Client: My target is a histidine kinase from Pseudoalteromonas aurantia, possibly just one domain of it.

Target sequence: MYQLSQVQNLSTHLIWQECQLSALTSLYIADMKTLATQCHLRFIADIDILEATVFKTDKQKVDQIITNFAKNACLYTDSPEHIQLKVRVNTKYIFIQIDDSTPGVSETELNKLFERLYRIDESRSWALGGSGLGLSICEGLTHALEGNINLHHGKPEGLCVRLTLPIITTKE

Starting minibinder, 66 residues: MRTIEVMSEKGVSFQLDIDEEKGFSLDEFVAKVLRKALAEPEIDDDVLWVATKSIEILREIEEELQ

Predicted starting complex, target first:
């Protein structure tokens, strides 16, 4: 009950805290290296950020979203292909992107694949610390964080999932 | 600063830190990659893949900066 109740009322359960982008990035590199090794995949990190970037967000919710992206990339990438983490920042936004090397898909197939990758798991996976987040929950969390999720074709191939977060420095 | 890390499926990993303020020299970074490869106990398929992929990324960065 507790976990489902918190997810159902997302905006009122956010814990906004100051985060360093470099610290989040280092954590995600370490986590994705571990995950890639467990899945017998290759890994690439390409990080181009301002080391001093600080912003407010709910770190636990961002971590949950990114872990979901990384696990899905591993599920749909065949050994010995690679998964990739890209992090970029500009004056307004932080971009955290996870790519896989899956062959390119049509726009229609992209929409279907997005639904399959982020489909709501059985309800109990949420209550007991299940393995993944449902599509509507990921989108709800991202919206509450004032961000956006985009799914698009990789270059030259693969699928790209990108989380965009605003650089928020003030929260009442 | 731009950081590139490349890891094989068996865990061989090279990390390159590129300070774009100091200017980018492909030759210097390729030399760093080759020294990392020679520091491995054996230059097997994993080391070769990581080194080759690192150099590919470095060439792409050079093209972006030109």
């Amino acid at each position: 009950m507790y976990q489902l109740s918190q997810v159902q009322n997302l905006s009122t359960h956010l814990i906004w805290q100051e985060c360093q982008l470099s610290a989040l990035t280092s954590l995600y590199i370490a986590d994705m290296k571990t995950l890639a090794t467990q899945c017998h995949l290759r890994f690439i990190a390409d990080i181009d950020i301002l080391e001093a970037t600080v912003f407010k967000t709910d770190k636990q919710k961002v971590d949950q979203i990114i872990t979901n992206f990384a696990k899905n990339a591993c599920l749909y990438t065949d050994s010995p292909e690679h998964i990739q983490l890209k992090v970029r920042v500009n004056t307004k936004y932080i971009f955290i992107q996870i790519d896989d090397s899956t062959p390119g898909v049509s726009e229609t197939e992209l929409n279907k694949l997005f639904e399959r990758l982020y489909r709501i798991d059985e309800s109990r996976s949420w209550a007991l610390g299940g393995s993944g987040l449902g599509l509507s929950i990921c989108e709800g969390l991202t919206h509450a964080l004032e961000g956006n999720i985009n799914l698009h074709h990789g270059k030259p191939e693969g699928l790209c999932v990108r989380l965009t977060l605003p650089i928020i420095t003030t929260k009442e | 600063m731009r950081t590139i890390e490349v890891m094989s499926e068996k865990g061989v990993s090279f990390q390159l830190d590129i300070d774009e303020e100091k200017g980018f020299s492909l030759d210097e970074f390729v030399a760093k990659v080759l020294r990392k490869a020679l520091a491995e106990p054996e230059i097997d398929d994993d080391v070769l893949w990581v080194a080759t992929k690192s150099i590919e990324i470095l060439r792409e960065i050079e093209e972006e900066l030109q």

Where is the site?

Consultant: It centres on the target's strand from R42 to D48, with the preceding loop and a helix bearing I29 and K33. The binder's first strand pairs with it through backbone hydrogen bonds, and its second helix covers target R42 and I44. All structures and binding outcomes here are computed, not measured.

Client: Taking that design as the baseline, is W49F better, worse or a tie?

Consultant: Worse, by prediction. Binder W49, in the second helix, rests against target R42. Phenylalanine keeps that contact, but its smaller ring may cover the arginine less well.

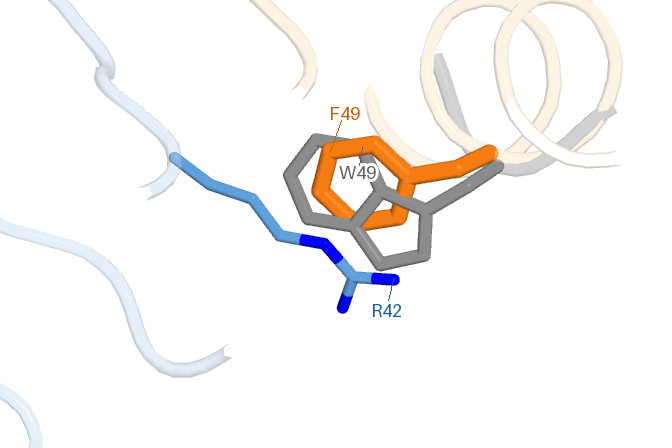
W49F beside target R42, with the old side chain gray, the new one orange and target residues blue. Each close-up shows one of several predicted models, with close polar atoms joined by dashes; the description keeps to bonds found in a majority of the models.

Client: After L38R, does binding go down?

Consultant: No, it is predicted to rise, and this becomes the baseline. Neither side chain at this position in the binder's first helix holds a lasting contact with the target, so the interface doesn't explain the gain.

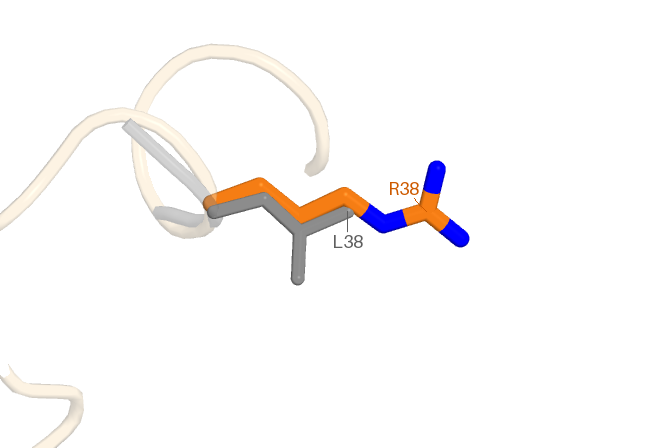
L38R, with no target residue near enough to draw.

Client: Does it bind better with M7T/E9N?

Consultant: No, far worse in the model. On the binder's first strand, T7 keeps the backbone bond to target F43 but loses methionine's side-chain contacts with K33 and F43. In the following loop, neutral N9 gives up the salt bridge to target R42. Either loss could contribute.

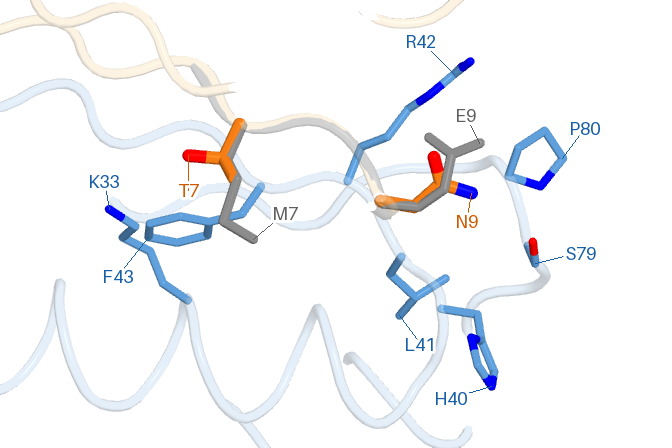
M7T/E9N near target K33, H40, L41, R42 and F43.

Client: After R2Y/S8W, does it bind more or less avidly?

Consultant: Much less, the prediction suggests, and the variant cannot be placed reliably. Tyrosine cannot replace binder R2's salt bridge to target D46, while tryptophan adds bulk where S8 only grazes target L41 and R42. Either first-strand swap could be responsible.

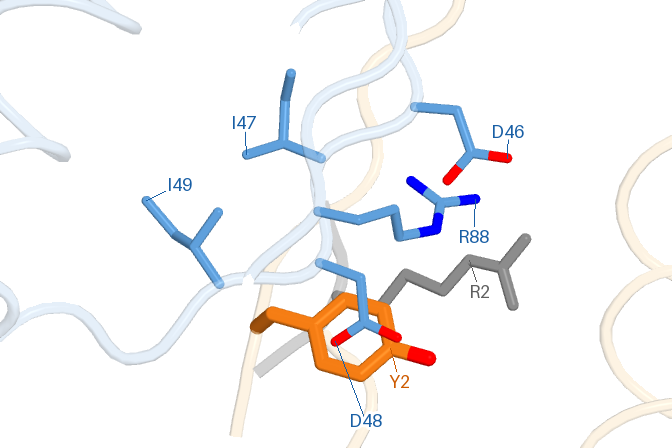
R2Y, overlaid on the baseline's pose, near target D46, D48 and R88.

Client: What is the net effect of I4T?

Consultant: A large predicted loss. Binder I4, on the pairing strand, lies against target D46, whereas threonine only brushes A45 and D46. Binder V6 gains contact with target I44, but the smaller, polar side chain may be a poor fit here.

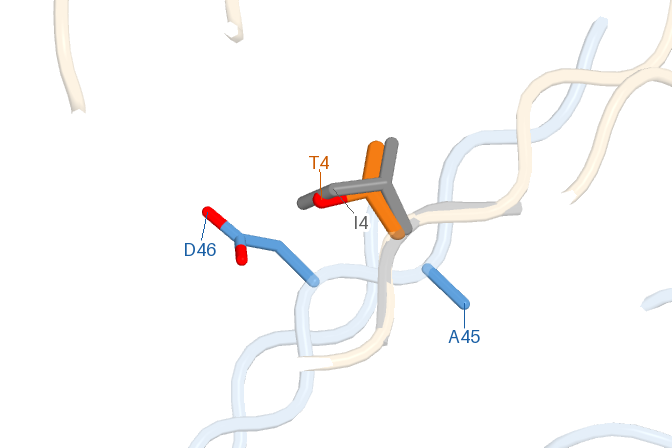
I4T beside target A45 and D46.

Client: Does E9D do anything to binding?

Consultant: Not really, it is computed as neutral, so E9 stays. The shorter acid still meets target H40 and L41 but loses R42, salt bridge included. That bridge appears dispensable.

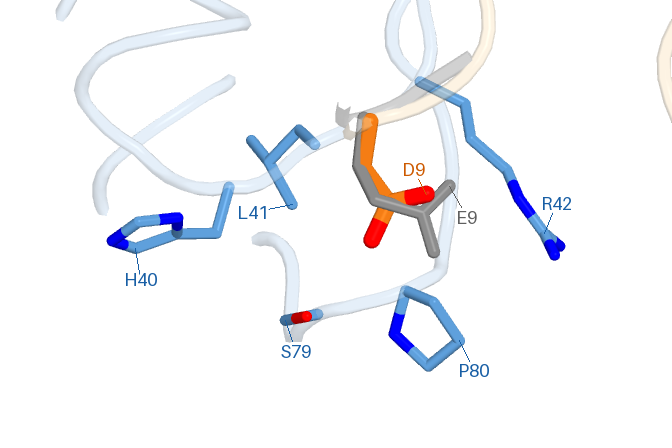
E9D near target H40, L41 and R42.

Client: How would you rate A31E/D44N?

Consultant: Better, as predicted binding goes, and both swaps join the baseline. Binder position 31 is in the first helix and 44 in a loop. Neither engages the target consistently before or after, leaving the gain unexplained and the credit undivided.

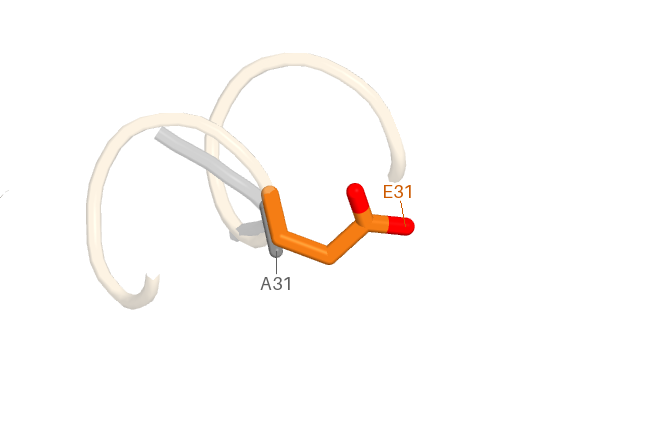
A31E, with no target residue within drawing range.

Client: Does binding drop after M1T/E5I?

Consultant: No, it goes up in the model, and both are carried forward. Binder position 5 trades its salt bridge with target K33 for hydrophobic contact with I29 and A45, keeping the backbone bond to A45. Position 1 only skims target I47 to I49 either way. The nonpolar fit is the likelier cause, though the swaps come together.

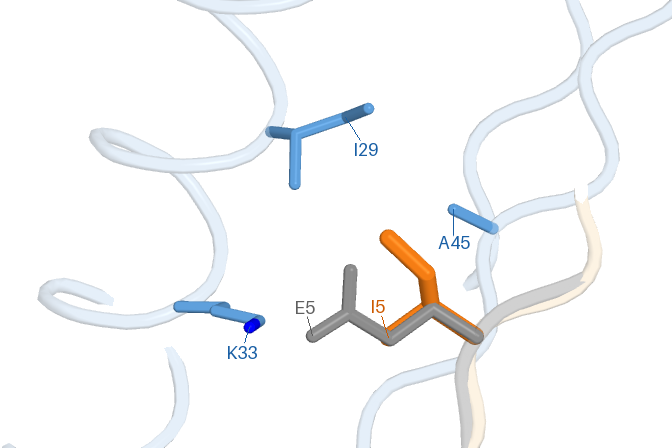
E5I among target I29, K33 and A45.

Client: Is binding better with R2M/T3N?

Consultant: No, it is predicted to be far worse, with no dependable binding position. Methionine removes the charge that pairs with target D46. Asparagine suits strands less than threonine does, which might disturb binder T3's backbone bond to target I47.

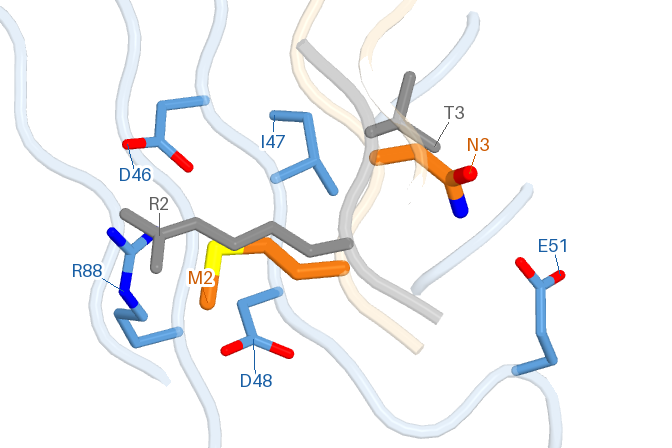
R2M/T3N, overlaid on the baseline's pose, near target D46, I47 and D48.

Client: More or less avid with R2E/V6E?

Consultant: Far less, it seems from the model, which finds no convincing placement. One new acid replaces the arginine facing target D46 and D48. The other replaces a strand valine lightly touching hydrophobic target F43 and I44. Both look chemically mismatched.

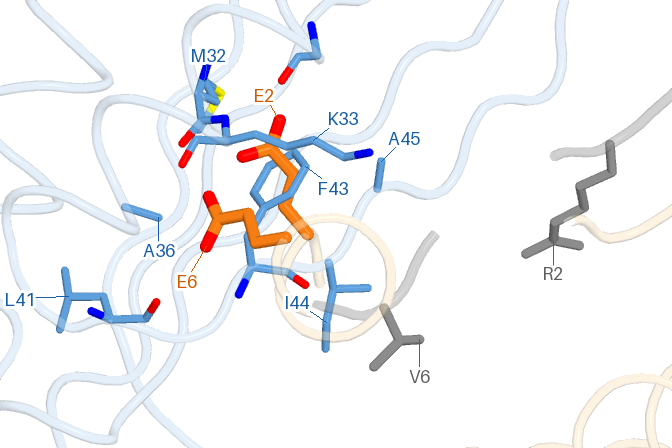
R2E/V6E, overlaid on the baseline's pose, with target residues including F43, I44 and A45.

Client: What does I4L do on balance?

Consultant: No net effect is predicted, and I4 stays. Leucine leaves target D46 and only grazes I44 and A45. Since threonine also loosens the D46 contact yet fares much worse, nonpolar character may matter more than that contact.

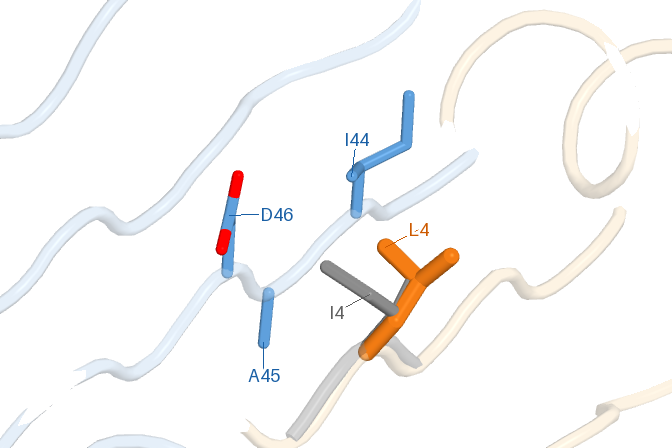
I4L beside target I44, A45 and D46.

Client: Does M7A/S8L change anything?

Consultant: Yes, it greatly weakens predicted binding. A7 still meets target K33 and F43, with much less side chain, and L8 leans on target R42. Binder D46 gains a salt bridge to R42 and W49 reaches target I44 and H82, but binder I5 and E9 lose contacts. The strand may be seated less well.

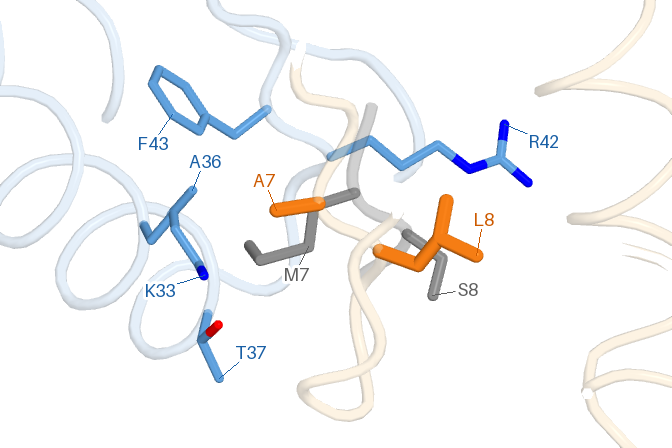
M7A/S8L near target K33, R42 and F43.

Client: Better, worse or tied for M7L/W49Q?

Consultant: Far worse, by prediction. Binder L7 retains methionine's contacts, while Q49 hardly reaches target R42 and binder E9 loses target H40. Removing the aromatic ring may hurt, but so may leucine's branched shape.

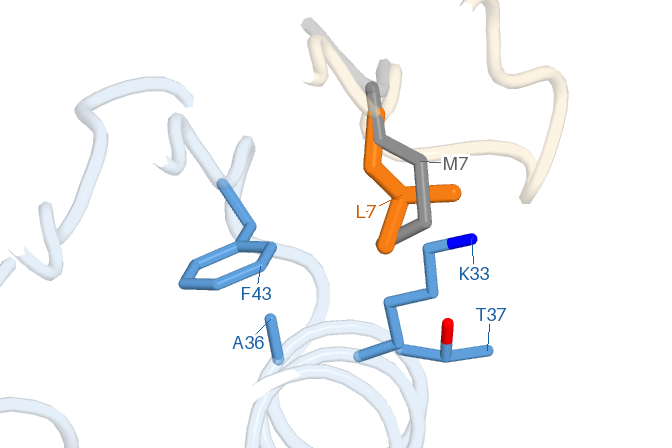
M7L near target K33, A36, T37 and F43.

Client: Does I4V lower binding?

Consultant: No, it stays level in the model, and the baseline is unchanged. Valine brushes target A45 and D46 just as threonine does and is about the same size. That points to threonine's polarity as the problem.

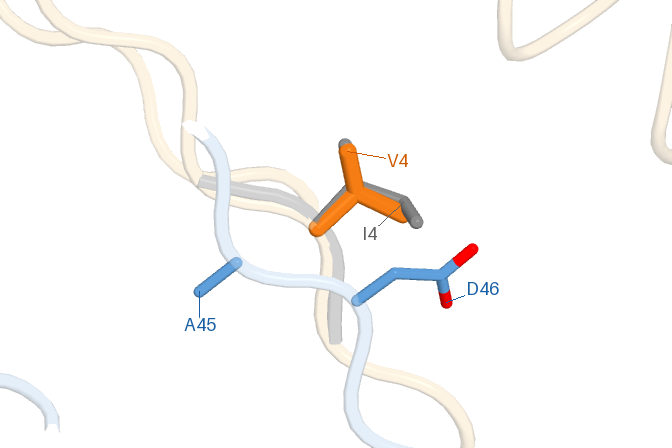
I4V beside target A45 and D46.

Client: Does M7Y/S13T improve it?

Consultant: No, predicted binding is worse. Y7 keeps target K33 and F43 and adds a hydrogen bond to T37. Position 13, on the binder's second strand, remains at the fringe of K33. Binder D46 and W49 gain contacts, while E9 loses target R42. The contacts give no clear cause, but an extra hydrogen bond evidently guarantees nothing.

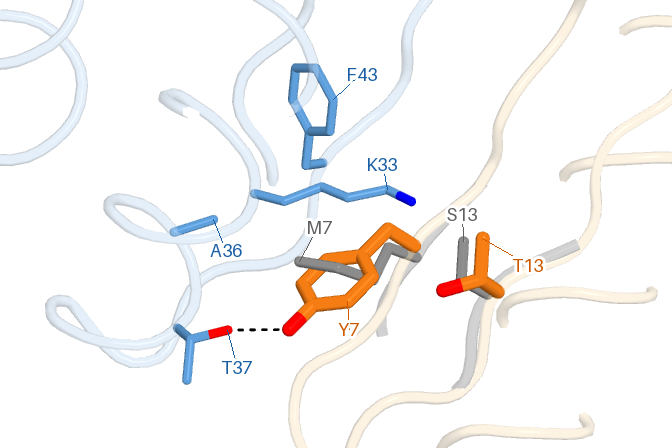
M7Y/S13T near target K33, T37 and F43.

Client: And with M7K, more avid or less?

Consultant: Much less is expected, and the model cannot settle on a bound arrangement. Lysine would put a positive charge beside target K33 and F43, where methionine offers nonpolar surface. Repulsion and the cost of burying a charge are plausible reasons.

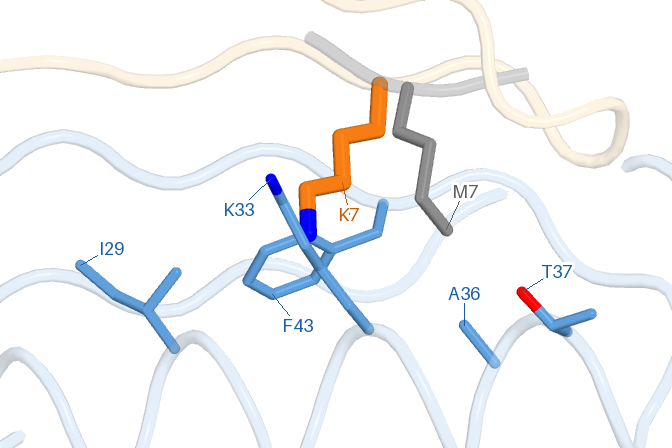
M7K, overlaid on the baseline's pose, near target K33 and F43.

Client: What is the overall effect of I5V/S8W?

Consultant: A large computed loss. Binder V5 keeps target I29 and A45. W8 presses on target R42, and binder E9 loses L41 and R42, despite new contacts from binder S13, D46 and W49. Crowding at position 8 would fit the other bulky swaps there, but none comes alone.

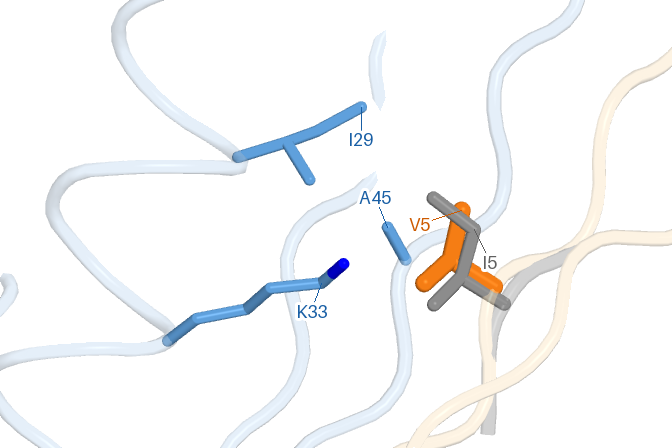
I5V among target I29, K33 and A45.

Client: Does R2E by itself affect binding?

Consultant: Yes, it sharply weakens it in the prediction. Glutamate gains a salt bridge to target R88, which arginine sits uneasily near, but loses the bridge to D46 and faces like charges at D46 and D48. The two acids apparently outweigh R88.

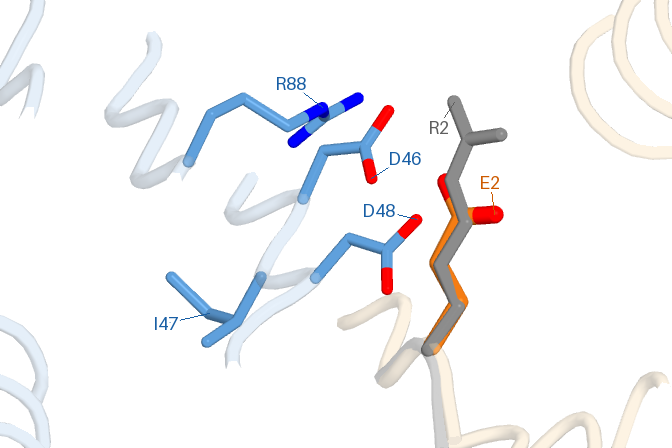
R2E among target D46, I47, D48 and R88.

Client: Which design is best overall?

Consultant: The one carrying M1T/E5I/A31E/L38R/D44N. It is predicted to bind far better than the start, with a confidently modelled interface.

Final sequence: TRTIIVMSEKGVSFQLDIDEEKGFSLDEFVEKVLRKARAEPEINDDVLWVATKSIEILREIEEELQ

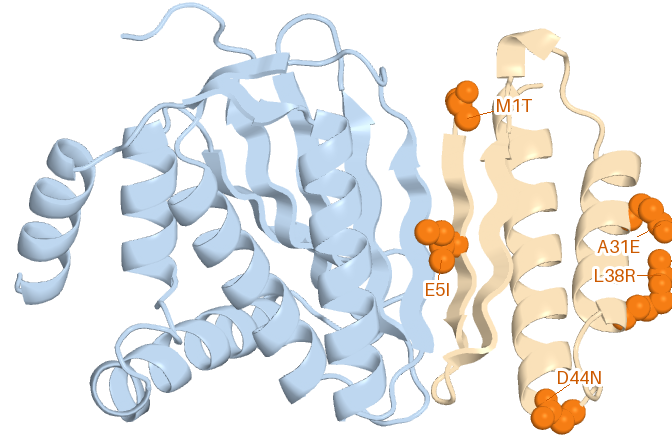
The final complex, with the target pale blue, the binder pale orange and the changed side chains as orange spheres.

Client: So what does this target want from a binder?

Consultant: The predictions favor a paired strand, with binder positions 3, 5 and 7 bonded to the backbone of target I47, A45 and F43. Along it they favor arginine at 2, facing target D46 and D48, and isoleucine, leucine or valine at 4. Isoleucine at 5 probably helps against target I29 and A45, and methionine at 7 beats every variant that replaces it. Position 9 accepts either acid. On the second helix, tryptophan at 49 is preferred over target R42, while binder K53 and I57, never varied, cover target I44.

They disfavor an acid at 2, polar threonine at 4, lysine at 7 and a smaller ring at 49. Bulk at 8 is also suspect, though it appears only alongside other swaps.